# Designing a nanobody against a barnase inhibitor

The target is the barnase inhibitor from *Bergeyella cardium*.

Target sequence: MNLYIDFVDIGDSEDFYTQLKEKLNLPESFNHSPEALLDYISTEVEHPLHIEFINMSVEQLDTFEDLLTALEDTEEEVEGFSFSYYLEQYED

Starting nanobody, numbered sequentially along the chain: EVQLVESGGGQVETGGSLRLSCQASGSDVDFKVMAWFRQRPGKEREFVATIRERRGRKTYGSSVKGRFTISRDNAKSTVYLQMNSLKPEDTAVYYCYAENNGIGSWGQGTQVTVSS

The predicted pose of the binder on its target:
């Protein structure tokens, strides 16, 4: 499964989790935290799973540093999970 | 309060190299993200490169990837931009940027001019 999160419309953490919950059909009660997301990735979602953040800004790298670090650490720990991010209009 | 001071700009011929430095000073200089932007003549300011504190992860704009290298020395609170294989299109004012806890700071810029 490939999950794309478009950061062009993300102004804060609430916007991120709103988009995430919508795309994954998660319940409204899903906790808005990196810990809840990582637990979900590790235990509840089927793999292979790739998450990709697109159109990020440098300001958003700071705002979401803890989330990015947690996803990068999880990529090393969970087989079948991968994570990438790209800044504004950058694609490889 | 943080001050960012760029240095290392100047004139160089096509194919040449320059190394830009940006030193942060003041209180609370532990930045999560440091970056370089540039403003080419008649263009808007554009992203060049960024480096995150964690793992030293680096990201580059497509026009400079493979030619430019960003690095940082946390002990000196300094970020560098090594620019190789310079082209006339790289002529711009280069700005250092640093962000921590929602507060961003810009340097005053340093001019890089690449002649044919």
């Amino acid at each position: 499964m490939n999950l794309y999160i478009d950061f062009v419309d993300i102004g804060d953490s609430e916007d991120f989790y709103t988009q995430l919950k919508e795309k994954l059909n998660l319940p409204e009660s899903f906790n808005h935290s990196p810990e809840a997301l990582l637990d979900y990735i590790s235990t509840e979602v089927e793999h292979p799973l790739h998450i990709e953040f697109i159109n990020m800004s440098v300001e958003q790298l700071d705002t979401f540093e803890d989330l990015l670090t947690a996803l990068e650490d999880t990529e090393e720990e969970v087989e079948g999970f991968s994570f990438s991010y790209y800044l504004e209009q950058y694609e490889d | 309060e943080v001050q960012l001071v760029e240095s290392g700009g100047g004139q160089v011929e096509t194919g040449g190299s320059l190394r830009l430095s940006c030193q942060a000073s003041g209180s609370d200089v532990d930045f999560k993200v440091m970056a370089w932007f540039r403003q080419r003549p008649g263009k808007e300011r554009e992203f060049v490169a960024t480096i995150r504190e964690r793992r030293g992860r680096k990201t580059y704009g497509s026009s400079v990837k493979g030619r430019f290298t960003i690095s940082r020395d946390n002990a000196k609170s300094t970020v560098y931009l090594q620019m190789n294989s310079l082209k006339p299109e790289d002529t711009a004012v280069y700005y250092c940027y640093a962000e921590n806890n929602g507060i961003g700071s810009w340097g005053q810029g340093t001019q890089v001019t690449v002649s044919s």

All structures and binding effects here are computed, not measured.

## CDR2 and its neighbouring loops

What do R54H and Y97R do to the starting nanobody? Computed binding goes up. In CDR2, histidine rests against target T69 as arginine did, while in CDR3, R97 only grazes the target V58 that tyrosine lay against. Binder E99 gains contact with V58, but these shifts do not clearly explain the improvement. Both changes carry forward into the reference, the best design so far.

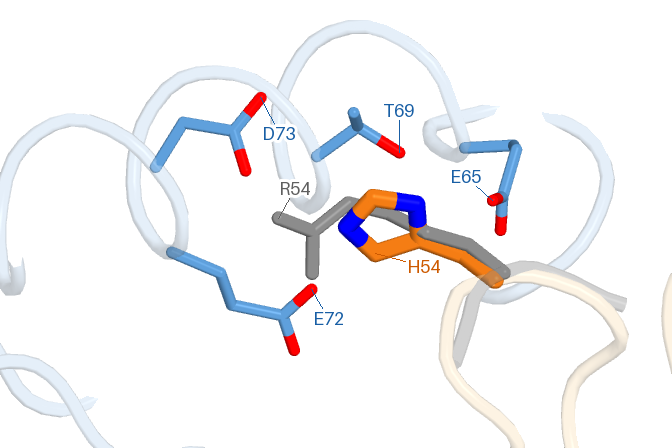
R54H near target E65, T69, E72 and D73, with the old side chain gray, the new one orange and target residues blue. These views use one predicted model apiece and draw its polar contacts as dashes; some don't hold up in repeat predictions, and the text doesn't count them.

How does a candidate with R52K and E99G fare? Computed binding drops sharply, and no reliable complex is predicted. In the reference, binder R52 forms salt bridges with target E65 and E72, lies against L68 and hydrogen-bonds to Y85. Lysine keeps the charge but may miss the reach of arginine's branched tip. Glycine also removes a CDR3 side chain touching target V58, E59 and D62.

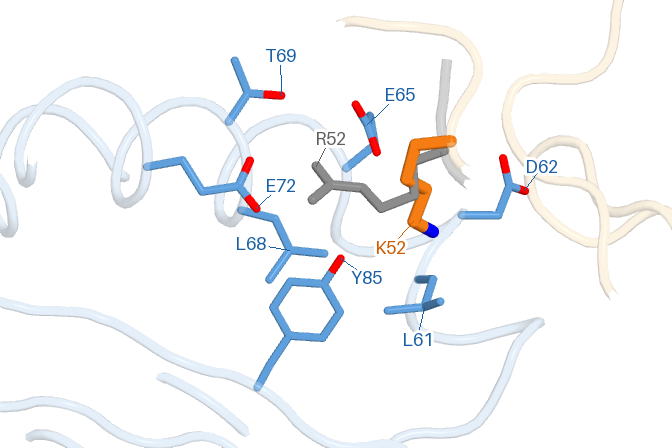
R52K overlaid on the reference pose, near target E65, L68, E72 and Y85.

What follows from R55E with R97Y? Computed binding goes far down, leaving the nanobody's placement uncertain. Binder R55 pairs with target D73 and E76, which would probably repel a glutamate. Restoring tyrosine near target V58 may also contribute.

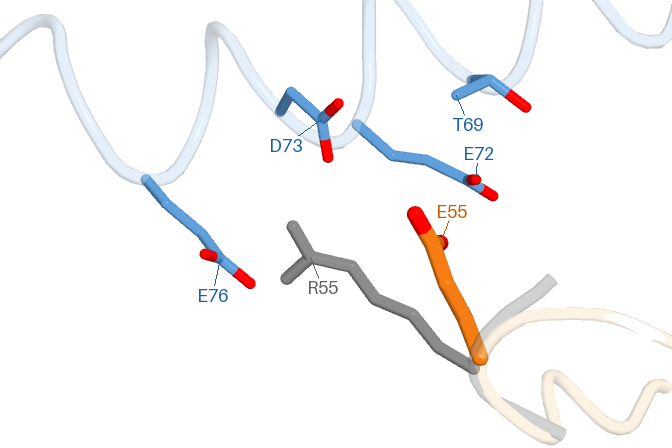
R55E overlaid on the reference pose, near target D73 and E76.

What if V33Y and R52W bring in aromatic rings? There is a large fall in computed binding, with no dependable structure. V33, in CDR1, nestles against target V58, L61 and D62, where tyrosine may be too bulky. Tryptophan cannot replace the salt bridges of binder R52.

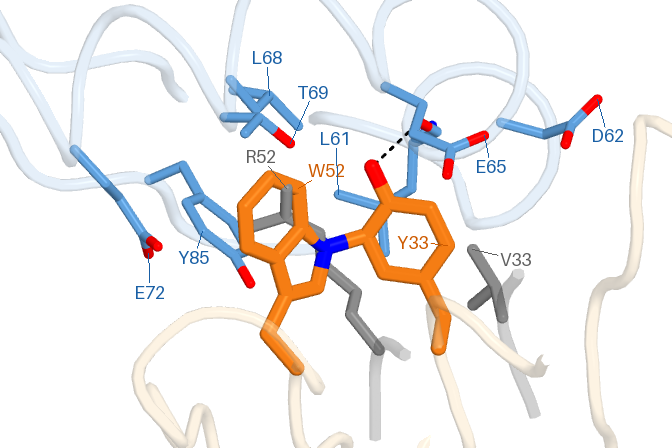
R52W and V33Y near target L61, D62, E65 and E72.

How about K32N with R52P? Computed binding goes down steeply, and the bound arrangement is unresolved. CDR1 loses a positive side chain lying against target E65, while proline removes the arginine bridging to that same glutamate and may distort CDR2.

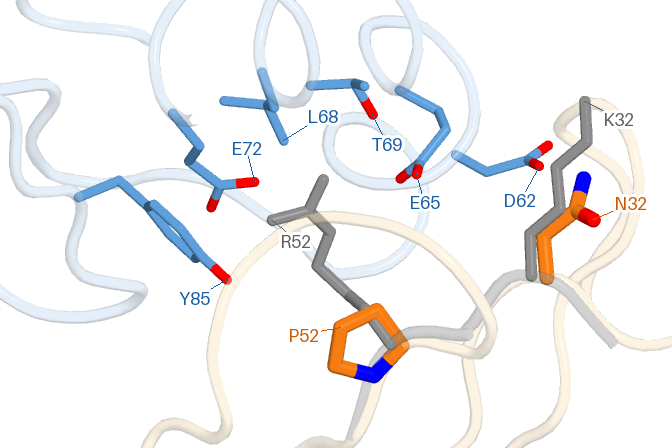
R52P and K32N overlaid on the reference pose, near target E65 and E72.

What comes of R52V and T59L? Computed binding falls a long way, and no trustworthy complex emerges. Binder T59 only brushes target Y85 and L87, plausible partners for leucine. Valine, however, is short and uncharged, so it cannot pair with target E65 and E72.

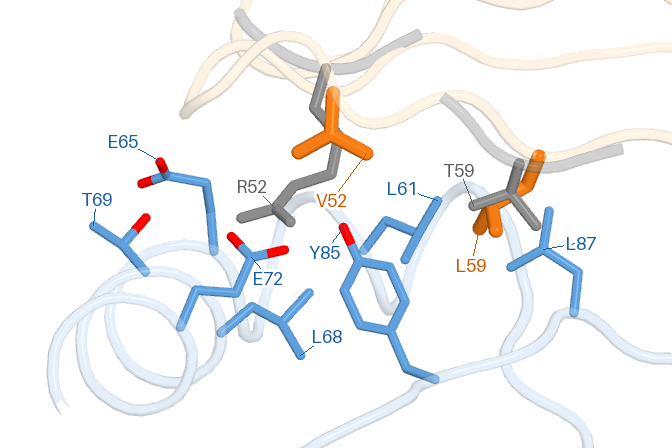
R52V and T59L near target E65, E72, Y85 and L87.

## Along CDR2 and across to CDR1 and CDR3

What happens with T50Y and R57G? Computed binding goes down. Tyrosine keeps threonine's contact with target L61, but glycine gives up the salt bridge to target E72 and merely skims Y85. Binder V33 also loses target L61 and D62, perhaps because the larger ring crowds that area.

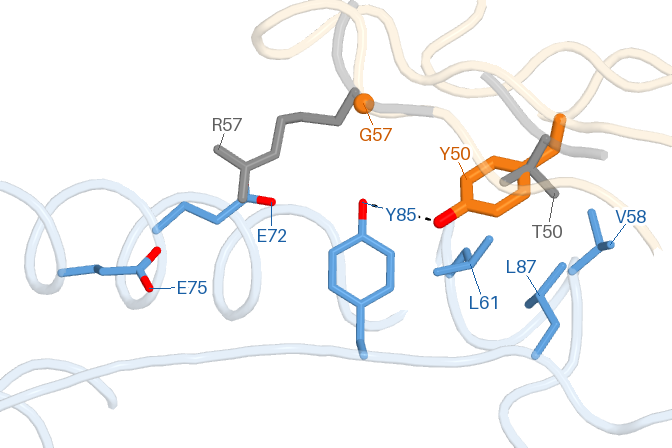
T50Y and R57G near target L61, E72 and Y85.

Where do H54R and R55D lead? Computed binding is much lower, with no convincing placement. Position 54, beside target T69, regains its original arginine, while aspartate replaces the partner of target D73 and E76. As with R55E, repulsion between acids is a likely cause.

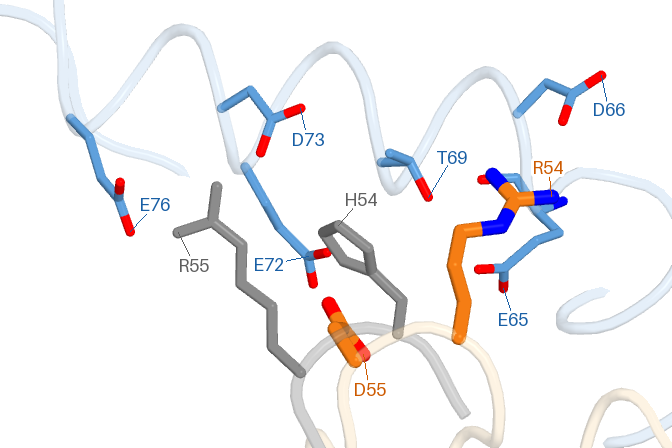
H54R and R55D overlaid on the reference pose, near target T69, D73 and E76.

What is the effect of R57S with N101D? Computed binding holds about level, and the reference stays. Serine trades the salt bridge with target E72 for hydrogen bonds to E72 and Y85. In CDR3, D101 keeps the backbone hydrogen bond to target D62 but brings a like charge close. Both changes may be neutral, or their effects may cancel.

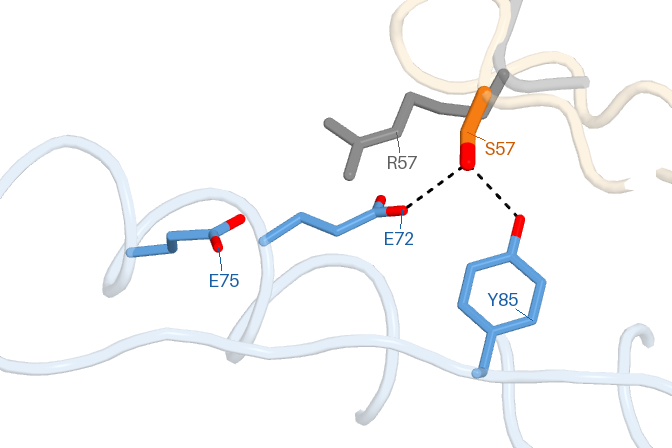
R57S near target E72, E75 and Y85.

How do V33I and R57P compare with the reference? They send computed binding far down, and the complex cannot be modelled with confidence. Isoleucine adds bulk where valine meets target V58, L61 and D62. Proline offers target E72 neither arginine's charge nor serine's hydroxyl, and may bend the loop.

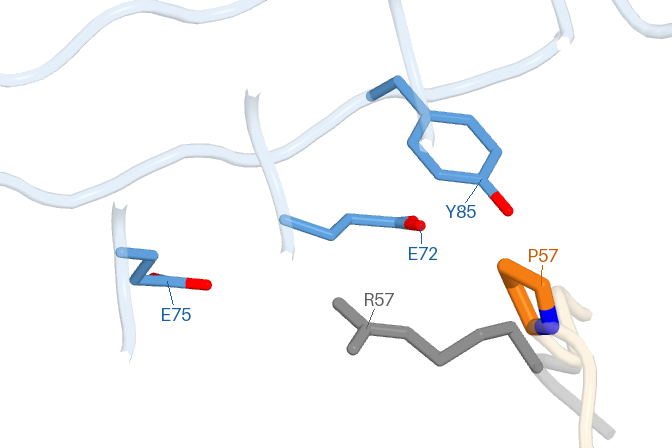
R57P overlaid on the reference pose, near target E72 and Y85.

What about V33L with H54R? Computed binding declines, again without a reliable structure. Leucine may fit less neatly than valine beside target L61 and D62, but the return of arginine near target T69 could also matter.

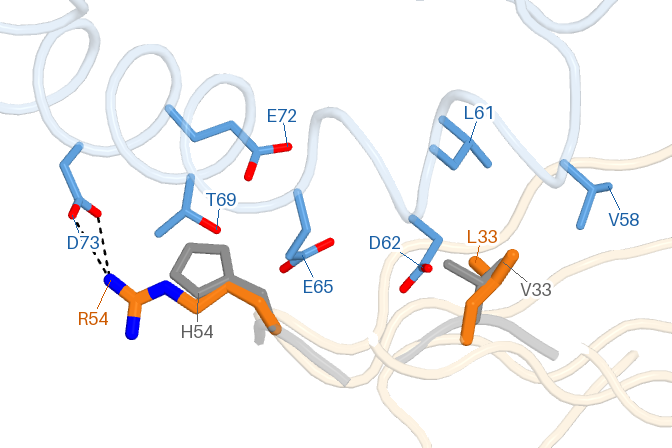
H54R and V33L near target L61, D62 and T69.

What do R52Q and G102W bring? A steep drop in computed binding follows, with the binding geometry unsettled. Glutamine can hydrogen-bond but has no charge for target E65 and E72. Tryptophan may crowd the spot where binder G102 makes a backbone hydrogen bond to target D62.

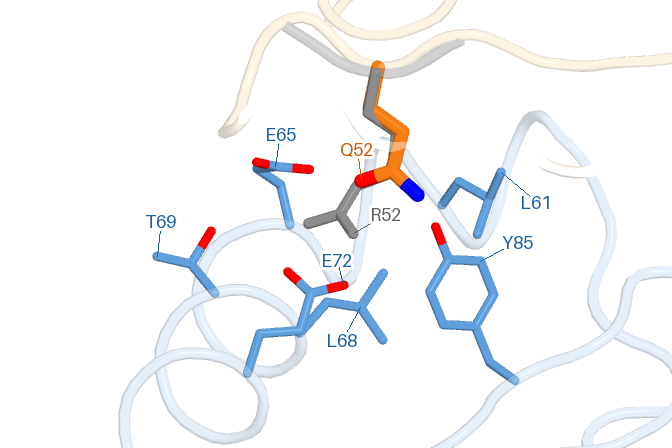
R52Q overlaid on the reference pose, near target E65, E72 and Y85.

How does T50P with T59S turn out? Computed binding goes down heavily, and no firm placement is found. Binder T50 leans on target L61, whereas T59 hardly reaches target Y85 and L87. Such modest contacts explain little, though proline may disturb the backbone leading toward binder R52.

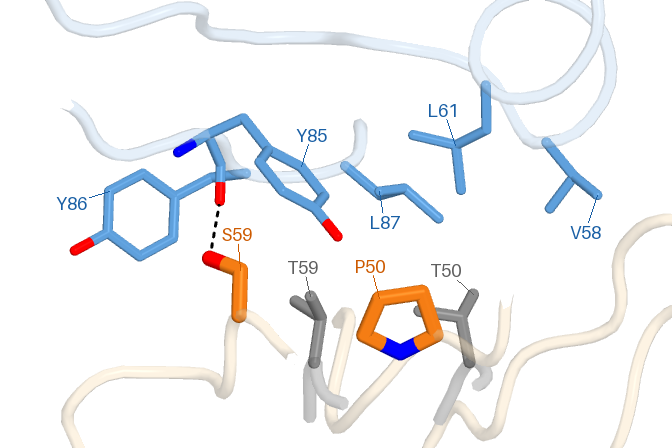
T50P and T59S near target L61, Y85 and L87.

## The loops facing target E59, D62 and E65

What happens when CDR3 takes N100Q and G104E? Computed binding rises, and this candidate becomes the reference. Q100 loses asparagine's faint touch on target D62, and E104 sits near the like charge of target E59, where glycine had no steady contact. Neither looks helpful alone. The benefit may be indirect, since binder R97 gains a salt bridge to target D62 and framework F47 settles against target V58.

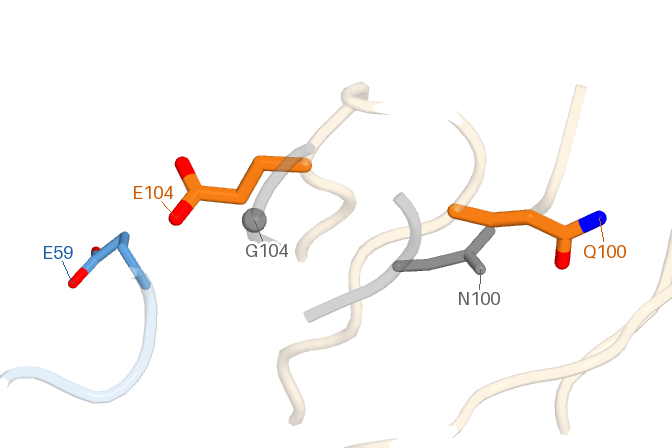
G104E and N100Q with target E59.

And what of E53P with E99S? Computed binding goes up, and both changes join the reference. In CDR2, proline rests on target E65, whereas glutamate had no lasting contact. Serine still touches target D62 without the like charge, and binder H54 gains a backbone hydrogen bond to target E65. Shedding two acids plausibly suits this acidic surface, though neither change is tested alone.

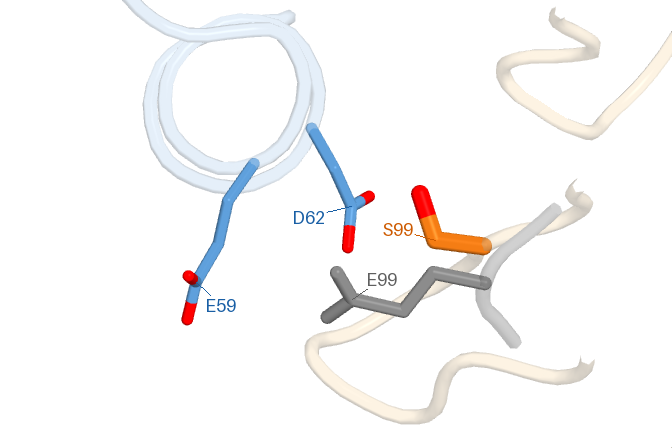
E99S near target E59 and D62.

## CDR2 and CDR1 against the helical face

What results from R52H and T59L? Computed binding plunges, leaving no credible model of the complex. Histidine is shorter than arginine and mostly neutral, so it probably cannot span target E65 and E72. Leucine's effect beside target L87, which binder T59 now touches, cannot be separated out.

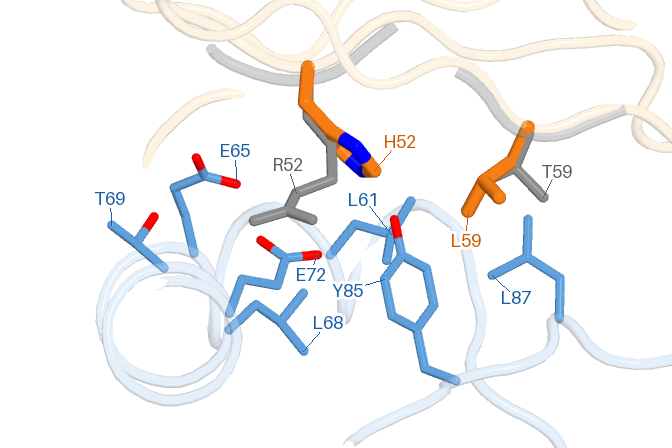
R52H and T59L overlaid on the reference pose, near target E65, E72 and L87.

How does the nanobody respond to R52L and H54D? Its computed binding goes far down, and its position is uncertain. Leucine might suit target L61 and L68 but forfeits the salt bridges. Binder H54 now touches target T69 and E72 and hydrogen-bonds to D73, so aspartate would sit among acids.

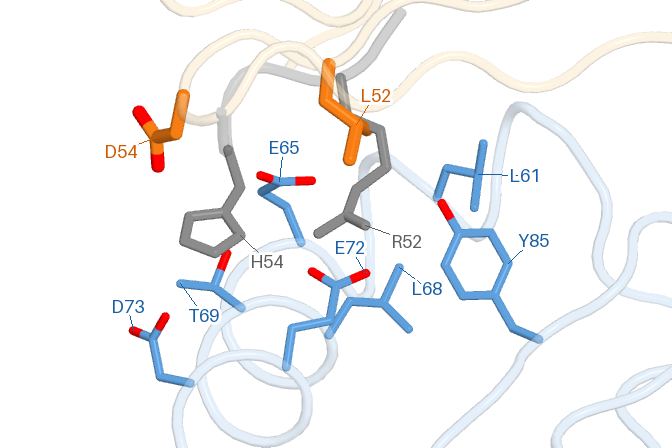
R52L and H54D overlaid on the reference pose, near target E65, E72 and D73.

What do V33F and R57Q do together? Computed binding falls sharply. Phenylalanine keeps valine's contacts with target L61 and D62, while glutamine exchanges salt bridges to target E72 and E76 for hydrogen bonds to E72 and Y85. In the framework, F37 loses target V58, and E46 and F47 lose target Y90, suggesting that the ring may tilt the nanobody.

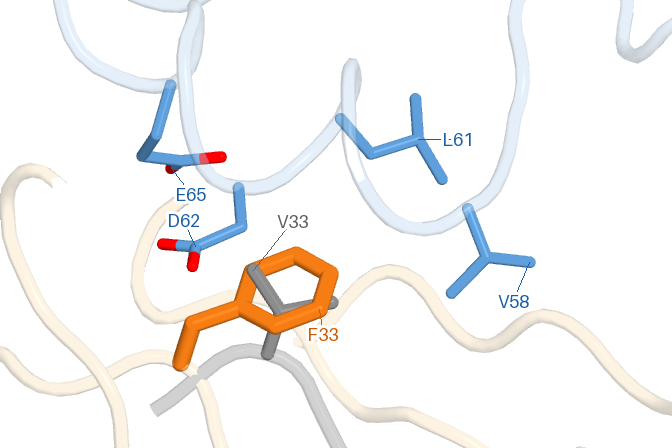
V33F near target V58, L61, D62 and E65.

## The whole interface

The best design carries E53P, R54H, Y97R, E99S, N100Q and G104E. Its computed binding is far above that of the start, and its interface is confidently predicted.

Final sequence: EVQLVESGGGQVETGGSLRLSCQASGSDVDFKVMAWFRQRPGKEREFVATIRPHRGRKTYGSSVKGRFTISRDNAKSTVYLQMNSLKPEDTAVYYCRASQNGIESWGQGTQVTVSS

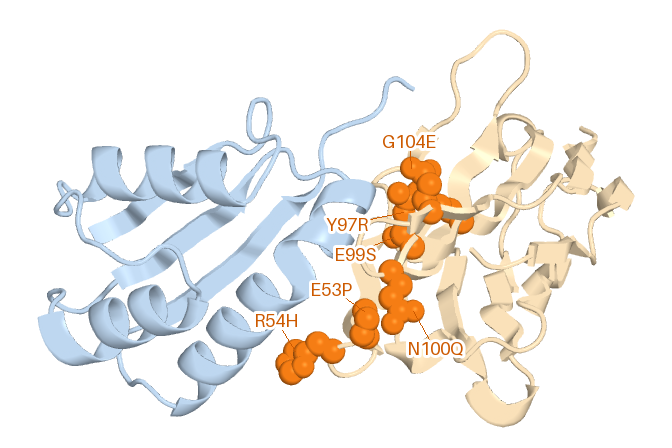
The final complex, with the target pale blue, the binder pale orange and side chains that differ from the start as orange spheres.

The predictions favor a positive CDR2 facing the target's acids: binder R52 for target E65 and E72, and binder R55 for target D73 and E76. Every candidate replacing either arginine loses much computed binding, although each also carries a second change. Binder P53 and H54 fit alongside, against target E65 and T69. Binder position 57 reaches target E72 with arginine, and serine appears tolerable there.

Around target V58, L61 and L87, the favored design keeps a compact V33, threonines at 50 and 59, and the framework rings F37 and F47. Its CDR3 meets target D62 with a small, neutral S99 and backbone hydrogen bonds from N101 and G102.

The predictions argue against larger residues at binder position 33, acids at 54 or 55, and proline at 50, 52 or 57. These cautions come from paired changes and are local, since the best design accommodates both proline at 53 and glutamate at 104.